Side-chain swaps in a nanobody against an XRE family regulator

The target is an XRE family transcriptional regulator from the Rhizobium/Agrobacterium group, and the binder is a 124-residue nanobody, numbered sequentially. Every structure and binding outcome here is computed rather than measured.

Target sequence: MSKSLSSAEHEQLIRMITRKRHAAGYTQEYVSKAIGQHQSYMAKLETGQRRLDVVEYIAISKVIGFDPAAELQVLATQFDLASFRG

Starting design: QVQLVESGGGLVQAGGSLKVSCAASGRTSSINVTAWFRQAPGKEREFVSGIFSDGSTHYADSVKGRFTISRDNTKNTVSLQMDSLKPEDTAVYYCAAFVLPPGSSSPFNVEVYWGQGTQVTVSS

Modelled complex:
Amino acid sequence: MSKSLSSAEHEQLIRMITRKRHAAGYTQEYVSKAIGQHQSYMAKLETGQRRLDVVEYIAISKVIGFDPAAELQVLATQFDLASFRG
Amino acid sequence: QVQLVESGGGLVQAGGSLKVSCAASGRTSSINVTAWFRQAPGKEREFVSGIFSDGSTHYADSVKGRFTISRDNTKNTVSLQMDSLKPEDTAVYYCAAFVLPPGSSSPFNVEVYWGQGTQVTVSS
């Protein structure tokens, strides 16, 4: 079983978040500080160095300002979960 | 709890200036960042500018050099000075406070409070 950090599905999730951050004009440092984390938090997340749980995802969506449920619906239509076996 | 009230919106000619303000009340000491968002008809709400409790500021690329965010701690007020306004700046402007509650065991427990919004209209 591959961990979620290395999956194509995790990469799609992170790519969506990165796109939303860029479109809004945020630096990685700004988002990290706004959710109360160390300034490197977003950089580590966006380079695949850490997991993203649902609580973290929701906090990021609040700061960047996107609808977390709507974006998850889009990602779910793209996921091939046969490769995410446990 | 935090209450936010925006003011200062209105109608202005393109190239003009306008200042919007956000007055905060309640448990304001826990605010980590106060930010301005805007929403034009038929579009998603987008980030405009924010000011952190440590005084650092951030701007969306579309407003850099034209907008200035500032804070008056004696009045618990955050203001956005908008210069060189363009018709595409027309939107409802919302103030938001991002609060990190003290004593929380969750490192990601951010609370968001929104004002009711103030209309800014830039005529061509």

The binder starts across two neighboring patches. On the first, framework F47 and CDR2's H58 rest against target Y26 and Y30, while F52 covers target Y30, K33 and A34. Binder N32 hydrogen-bonds to the backbone of target K33 and A34, and binder D54 and S56 engage that same lysine. On the second, CDR3 lays F98, L100, F108, V110 and V112 over a surface that includes target I35, A59, K62 and V63. Each variant is compared with the reference, the best design so far.

1. The variant with H to N at position 58 and P to L at position 107 is predicted to lose affinity. In the reference, H58 hydrogen-bonds to the backbone of target G25 and lies against Y26 and Y30, while CDR3's P107 grazes target I35 and Q37. The variant has no reliable pose, and either swap could be responsible.

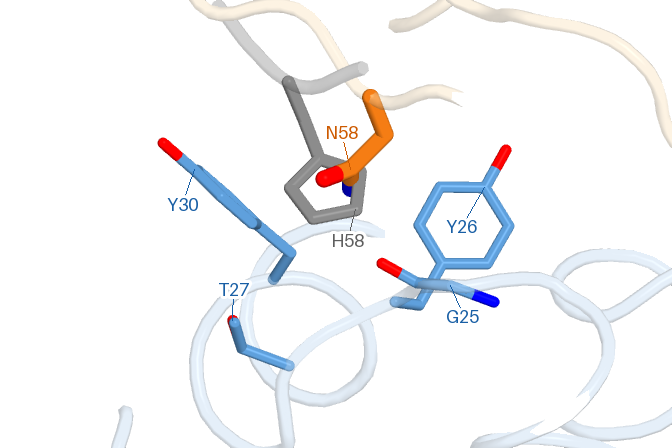
H to N at position 58 near target G25, Y26, T27 and Y30, with the old side chain gray, the new one orange and target residues blue. Throughout, dashed lines are the polar contacts of just the one model drawn; the text goes by what most predictions agree on, which may be fewer bonds.

2. By the model's reckoning, V to T at position 112 makes a weaker binder than the reference. CDR3's V112 rests against target K62. Threonine trades a methyl for a hydroxyl, which may suit the lysine's hydrocarbon stem less well, though the variant's placement is too uncertain to tell.

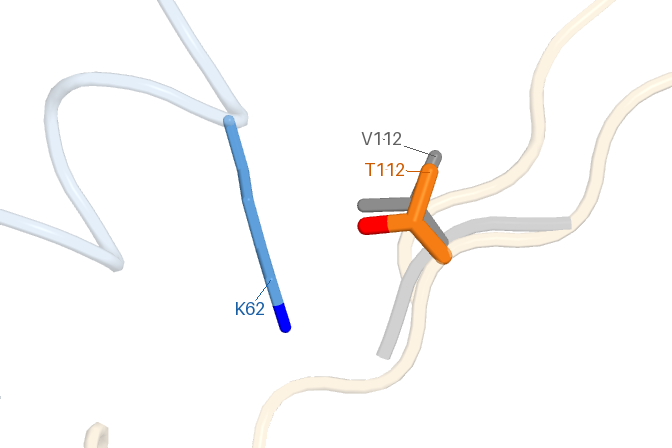
V to T at position 112, laid onto the earlier pose, beside target K62.

3. My guess from the predictions is that F to W at position 52 with H to W at position 58 weakens binding. Both original CDR2 rings lean on target Y30. Larger indoles may crowd that area, but no dependable pose emerges to show it.

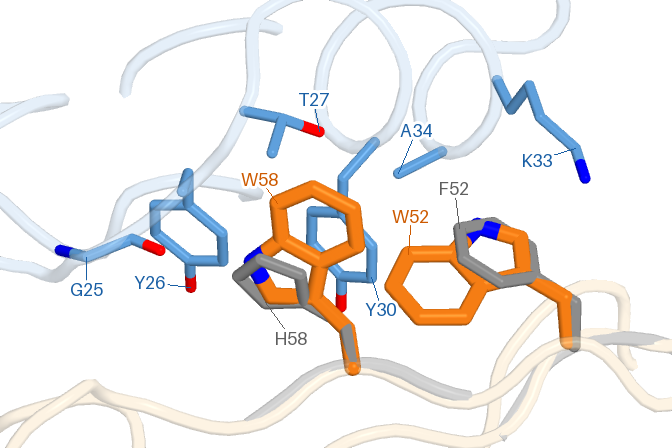
Tryptophans at positions 52 and 58, laid onto the earlier pose, near target Y26, Y30, K33 and A34.

4. If you swap S to Q at position 106, predicted binding goes up. Neither side chain at this CDR3 position touches the target consistently, so the contacts do not explain the gain. This variant becomes the reference.

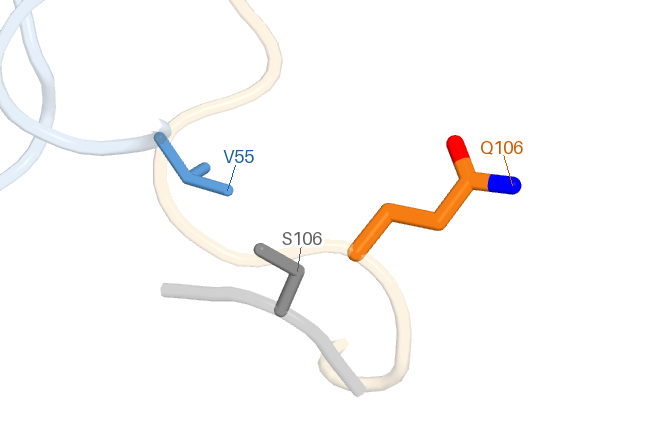
S to Q at position 106, near target V55.

5. Taken as a pair, F to V at position 98 and V to I at position 110 appear to favor binding in the model. In CDR3, F98 lies on target V63, whereas V98 only brushes A34. I110 keeps the backbone hydrogen bond to target K62 and adds packing on I35, A59 and K62, and binder A35 now meets target Y30. Shrinking one side chain while enlarging the other may improve the hydrophobic fit. Both swaps carry forward.

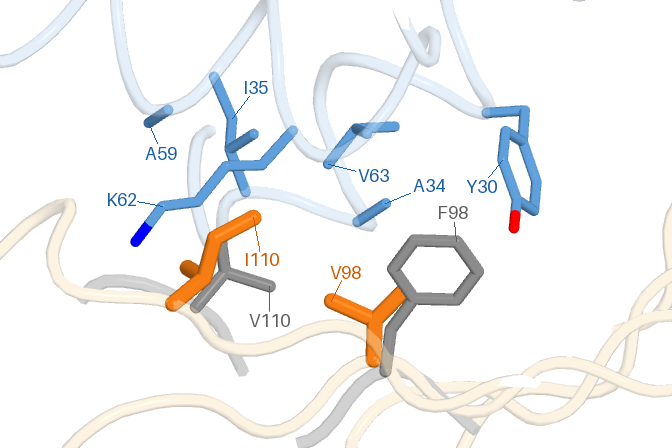
F to V at position 98 and V to I at position 110, near target A34, I35, A59, K62 and V63.

6. H to D at position 58 with F to L at position 108 yields a looser predicted binder. In the current reference, H58 sits against target E29. D58 hydrogen-bonds to target T27 but brings a negative charge near that glutamate. L108 gives up the ring's contacts with target I35, Q37, Y41, E56 and A59 for I58 and a backbone hydrogen bond to K62. Repulsion and lost packing could both contribute.

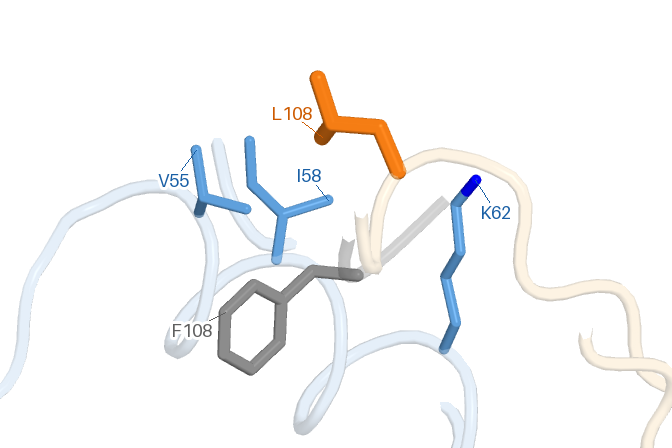
F to L at position 108, with the old binder laid onto the new pose, near target V55, I58 and K62.

7. The variant with N to Q at position 32 and H to M at position 58 loses much of its predicted affinity. CDR1's longer Q32 keeps the hydrogen bond to the target K33 backbone but only leans on A34. M58 shifts from target E29 to Y30, and binder F108 leaves target I35, Q37 and Y41. Asparagine's reach may fit this backbone better, though neither swap is isolated.

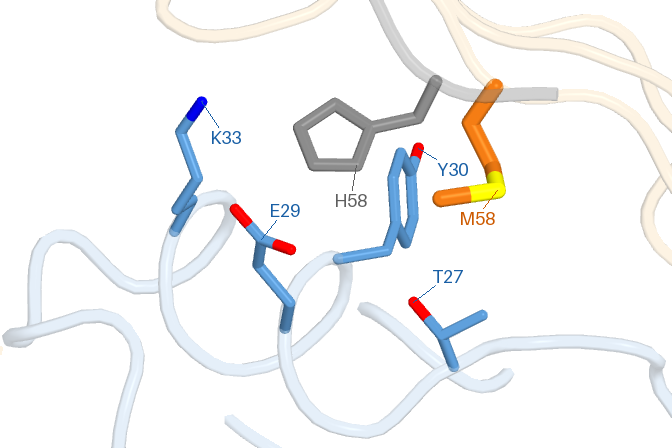
H to M at position 58, near target T27, E29, Y30 and K33.

8. As modelled, V to L at position 98 with I to V at position 110 gives a weaker binder than the reference. L98 reaches target V63, while V110 touches I35 and V63 but stops packing on A59 and K62. Binder V33 and A35 lose touch with target A34 and Y30, respectively. This again suggests that the smaller residue fits best at 98 and the larger at 110.

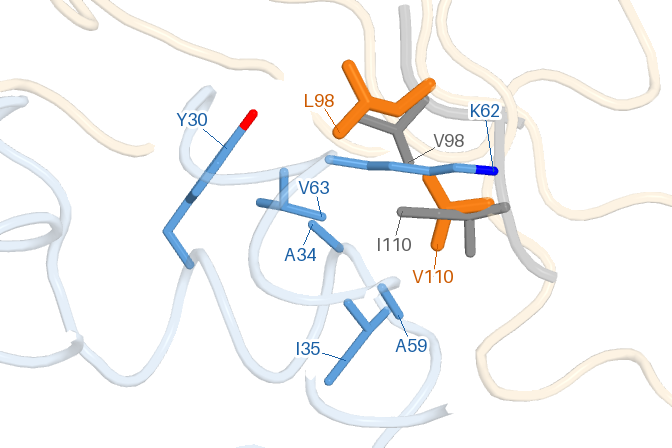
V to L at position 98 and I to V at position 110, near target A34, I35, A59, K62 and V63.

9. I expect S to N at position 56 with P to L at position 107 to weaken binding sharply. CDR2's S56 hydrogen-bonds to target K33, which N56 merely skims. P107 grazes target V55, while L107 finds no lasting partner. The lost bond may matter, as may proline's restraint on the loop.

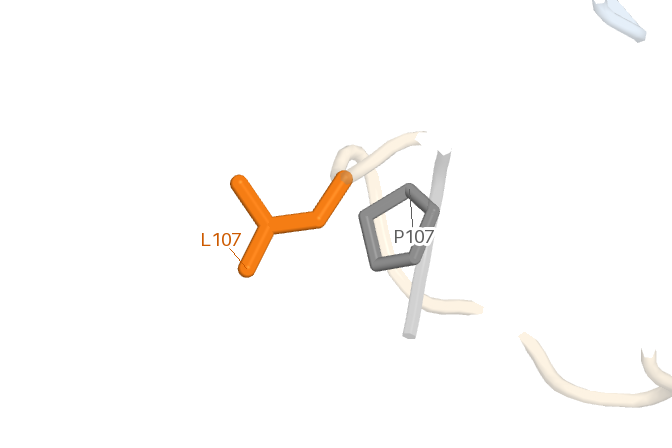
P to L at position 107, with no target residue close enough to draw.

10. If you swap F to W at position 52 alone, computed binding falls steeply. F52 fits against target Y30, K33 and A34, but with W52 the model cannot settle on a pose. The indole is probably too bulky for this helix face, which could also account for variant 3.

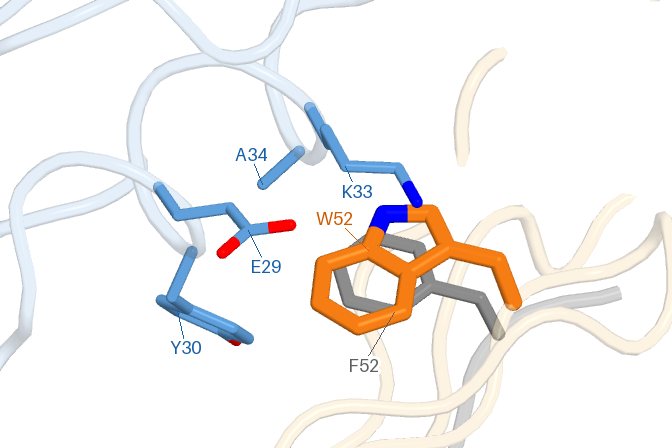
F to W at position 52, near target E29, Y30, K33 and A34.

11. Taken together, P to L at position 101 and E to D at position 111 appear binding-neutral in the prediction. Neither original CDR3 residue holds a steady contact, nor does L101. D111 forms a salt bridge with target K62, perhaps repaying little more than the cost of shedding water. The reference stands.

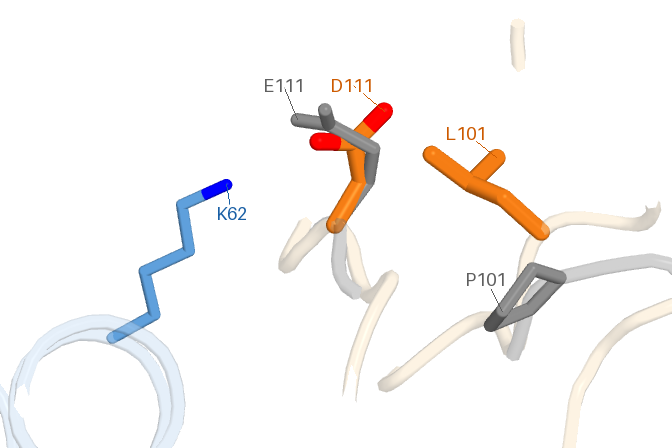
P to L at position 101 and E to D at position 111, with target K62.

12. F to D at position 52 with H to Y at position 58 yields a tighter predicted binder. D52 gives up phenylalanine's packing and just skims target K33, while Y58 spreads from target E29 across Y30 and K33. Tyrosine plausibly takes over the vacated helix face. Binder S56 loses its hydrogen bond, and in CDR3, P107 settles on target V55 while F108 exchanges target I35 and Q37 for I58. The pair enters the reference.

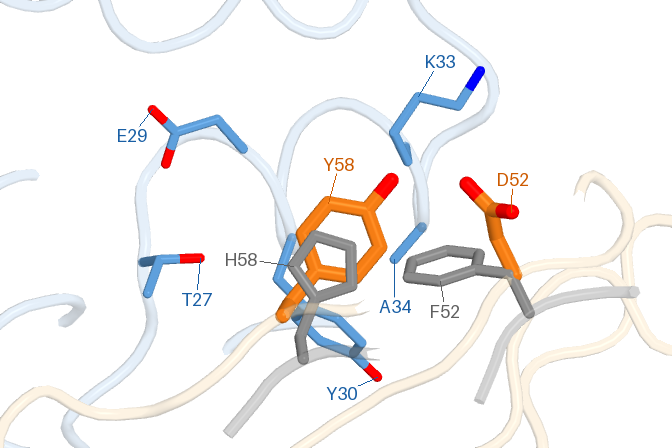
F to D at position 52 and H to Y at position 58, near target E29, Y30, K33 and A34.

13. The variant with Y to T at position 59 gains predicted affinity. Both side chains at this CDR2 position make only glancing contact with target T27, leaving the improvement unexplained. The swap is kept.

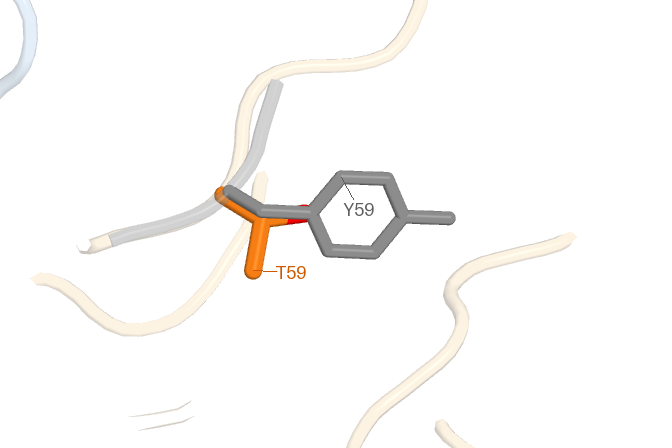
Y to T at position 59, with no target residue close enough to draw.

14. By the model's reckoning, Q to S at position 106 makes about as good a binder as the reference. Q106 has no regular partner, and S106 only brushes target V55. Glutamine's earlier advantage is not evident in this background, but it stays.

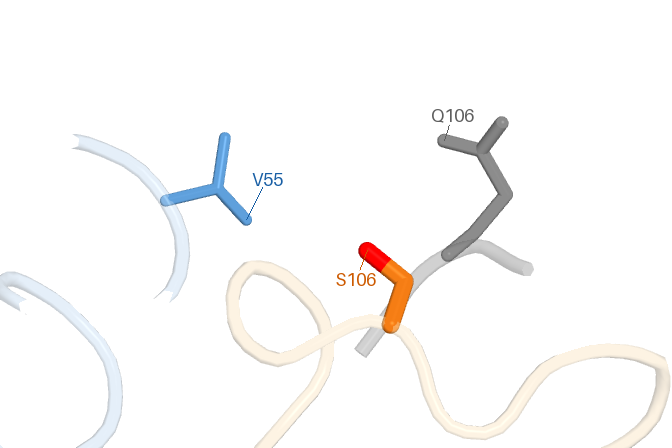
Q to S at position 106, near target V55.

15. My reading of the prediction is that P to L at position 101 with Q to S at position 106 leaves binding roughly unchanged. Neither position engages the target steadily before or after, which may explain the tolerance. Neither swap is kept.

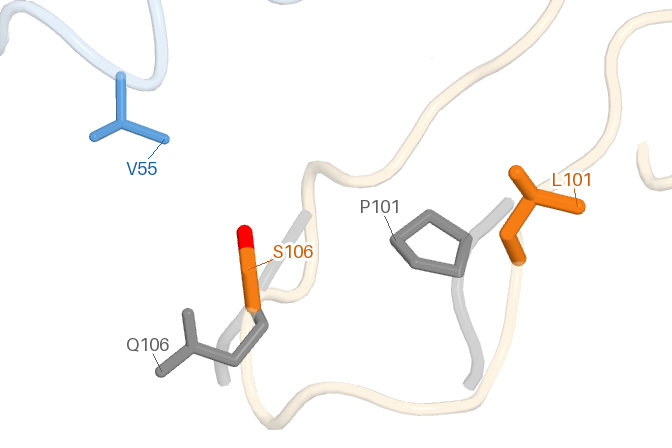
P to L at position 101 and Q to S at position 106, with target V55.

16. If you swap L to W at position 100, predicted binding drops sharply. CDR3's L100 rests on target I35, whereas the tryptophan variant cannot be placed with confidence. The spot probably lacks room for a large, rigid ring.

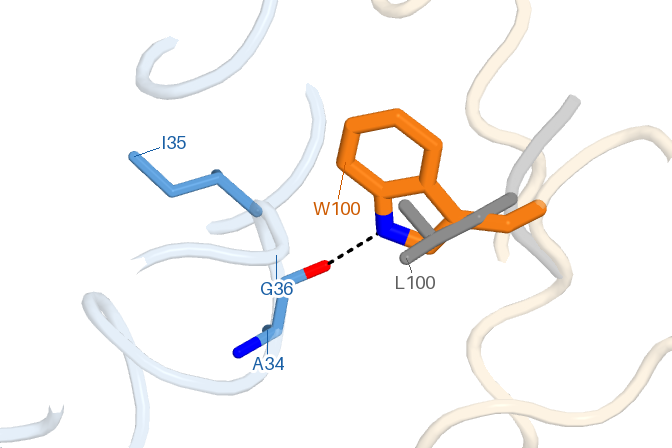
L to W at position 100, near target A34, I35 and G36.

The best design is variant 13, which carries D52, Y58, T59, V98, Q106 and I110. It is predicted to bind far better than the start, with a confidently modelled interface.

Final design: QVQLVESGGGLVQAGGSLKVSCAASGRTSSINVTAWFRQAPGKEREFVSGIDSDGSTYTADSVKGRFTISRDNTKNTVSLQMDSLKPEDTAVYYCAAVVLPPGSSQPFNIEVYWGQGTQVTVSS

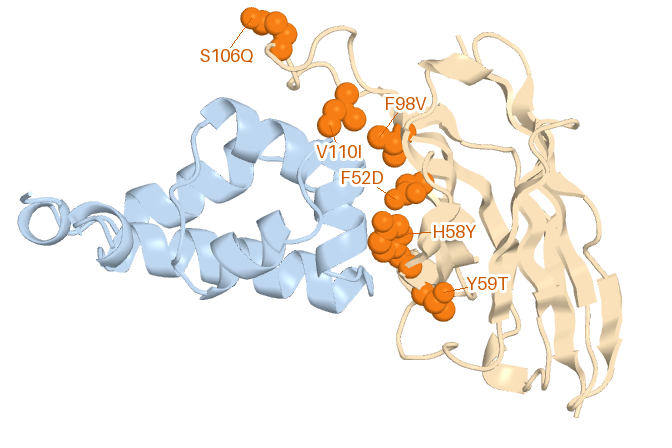
The final complex, with the target pale blue, the binder pale orange and side chains that differ from the start as orange spheres.

Against this target, the predictions favor aromatic and small hydrophobic side chains around target Y26 and Y30, supplied by binder V33, A35, F37 and F47. They favor tyrosine at 58, paired with aspartate at 52, to cover target E29, Y30 and K33. Hydrogen bonds to the target backbone anchor the pose: binder N32 to K33 and A34, F47 to A24, and F108 to K62.

In CDR3, the predictions favor closely fitted nonpolar residues: L100 on target I35, P107 and F108 on target V55, and I110, paired with a small V98, on target I35, A59 and V63. Positions 101 and 111 show some tolerance, while T59 and Q106 arrive with gains that contacts do not explain.

The predictions argue against tryptophan at 52 or 100 and threonine at 112. Leucine at 107 and an acid at 58, beside target E29, also look unfavorable, though each appears only alongside another swap.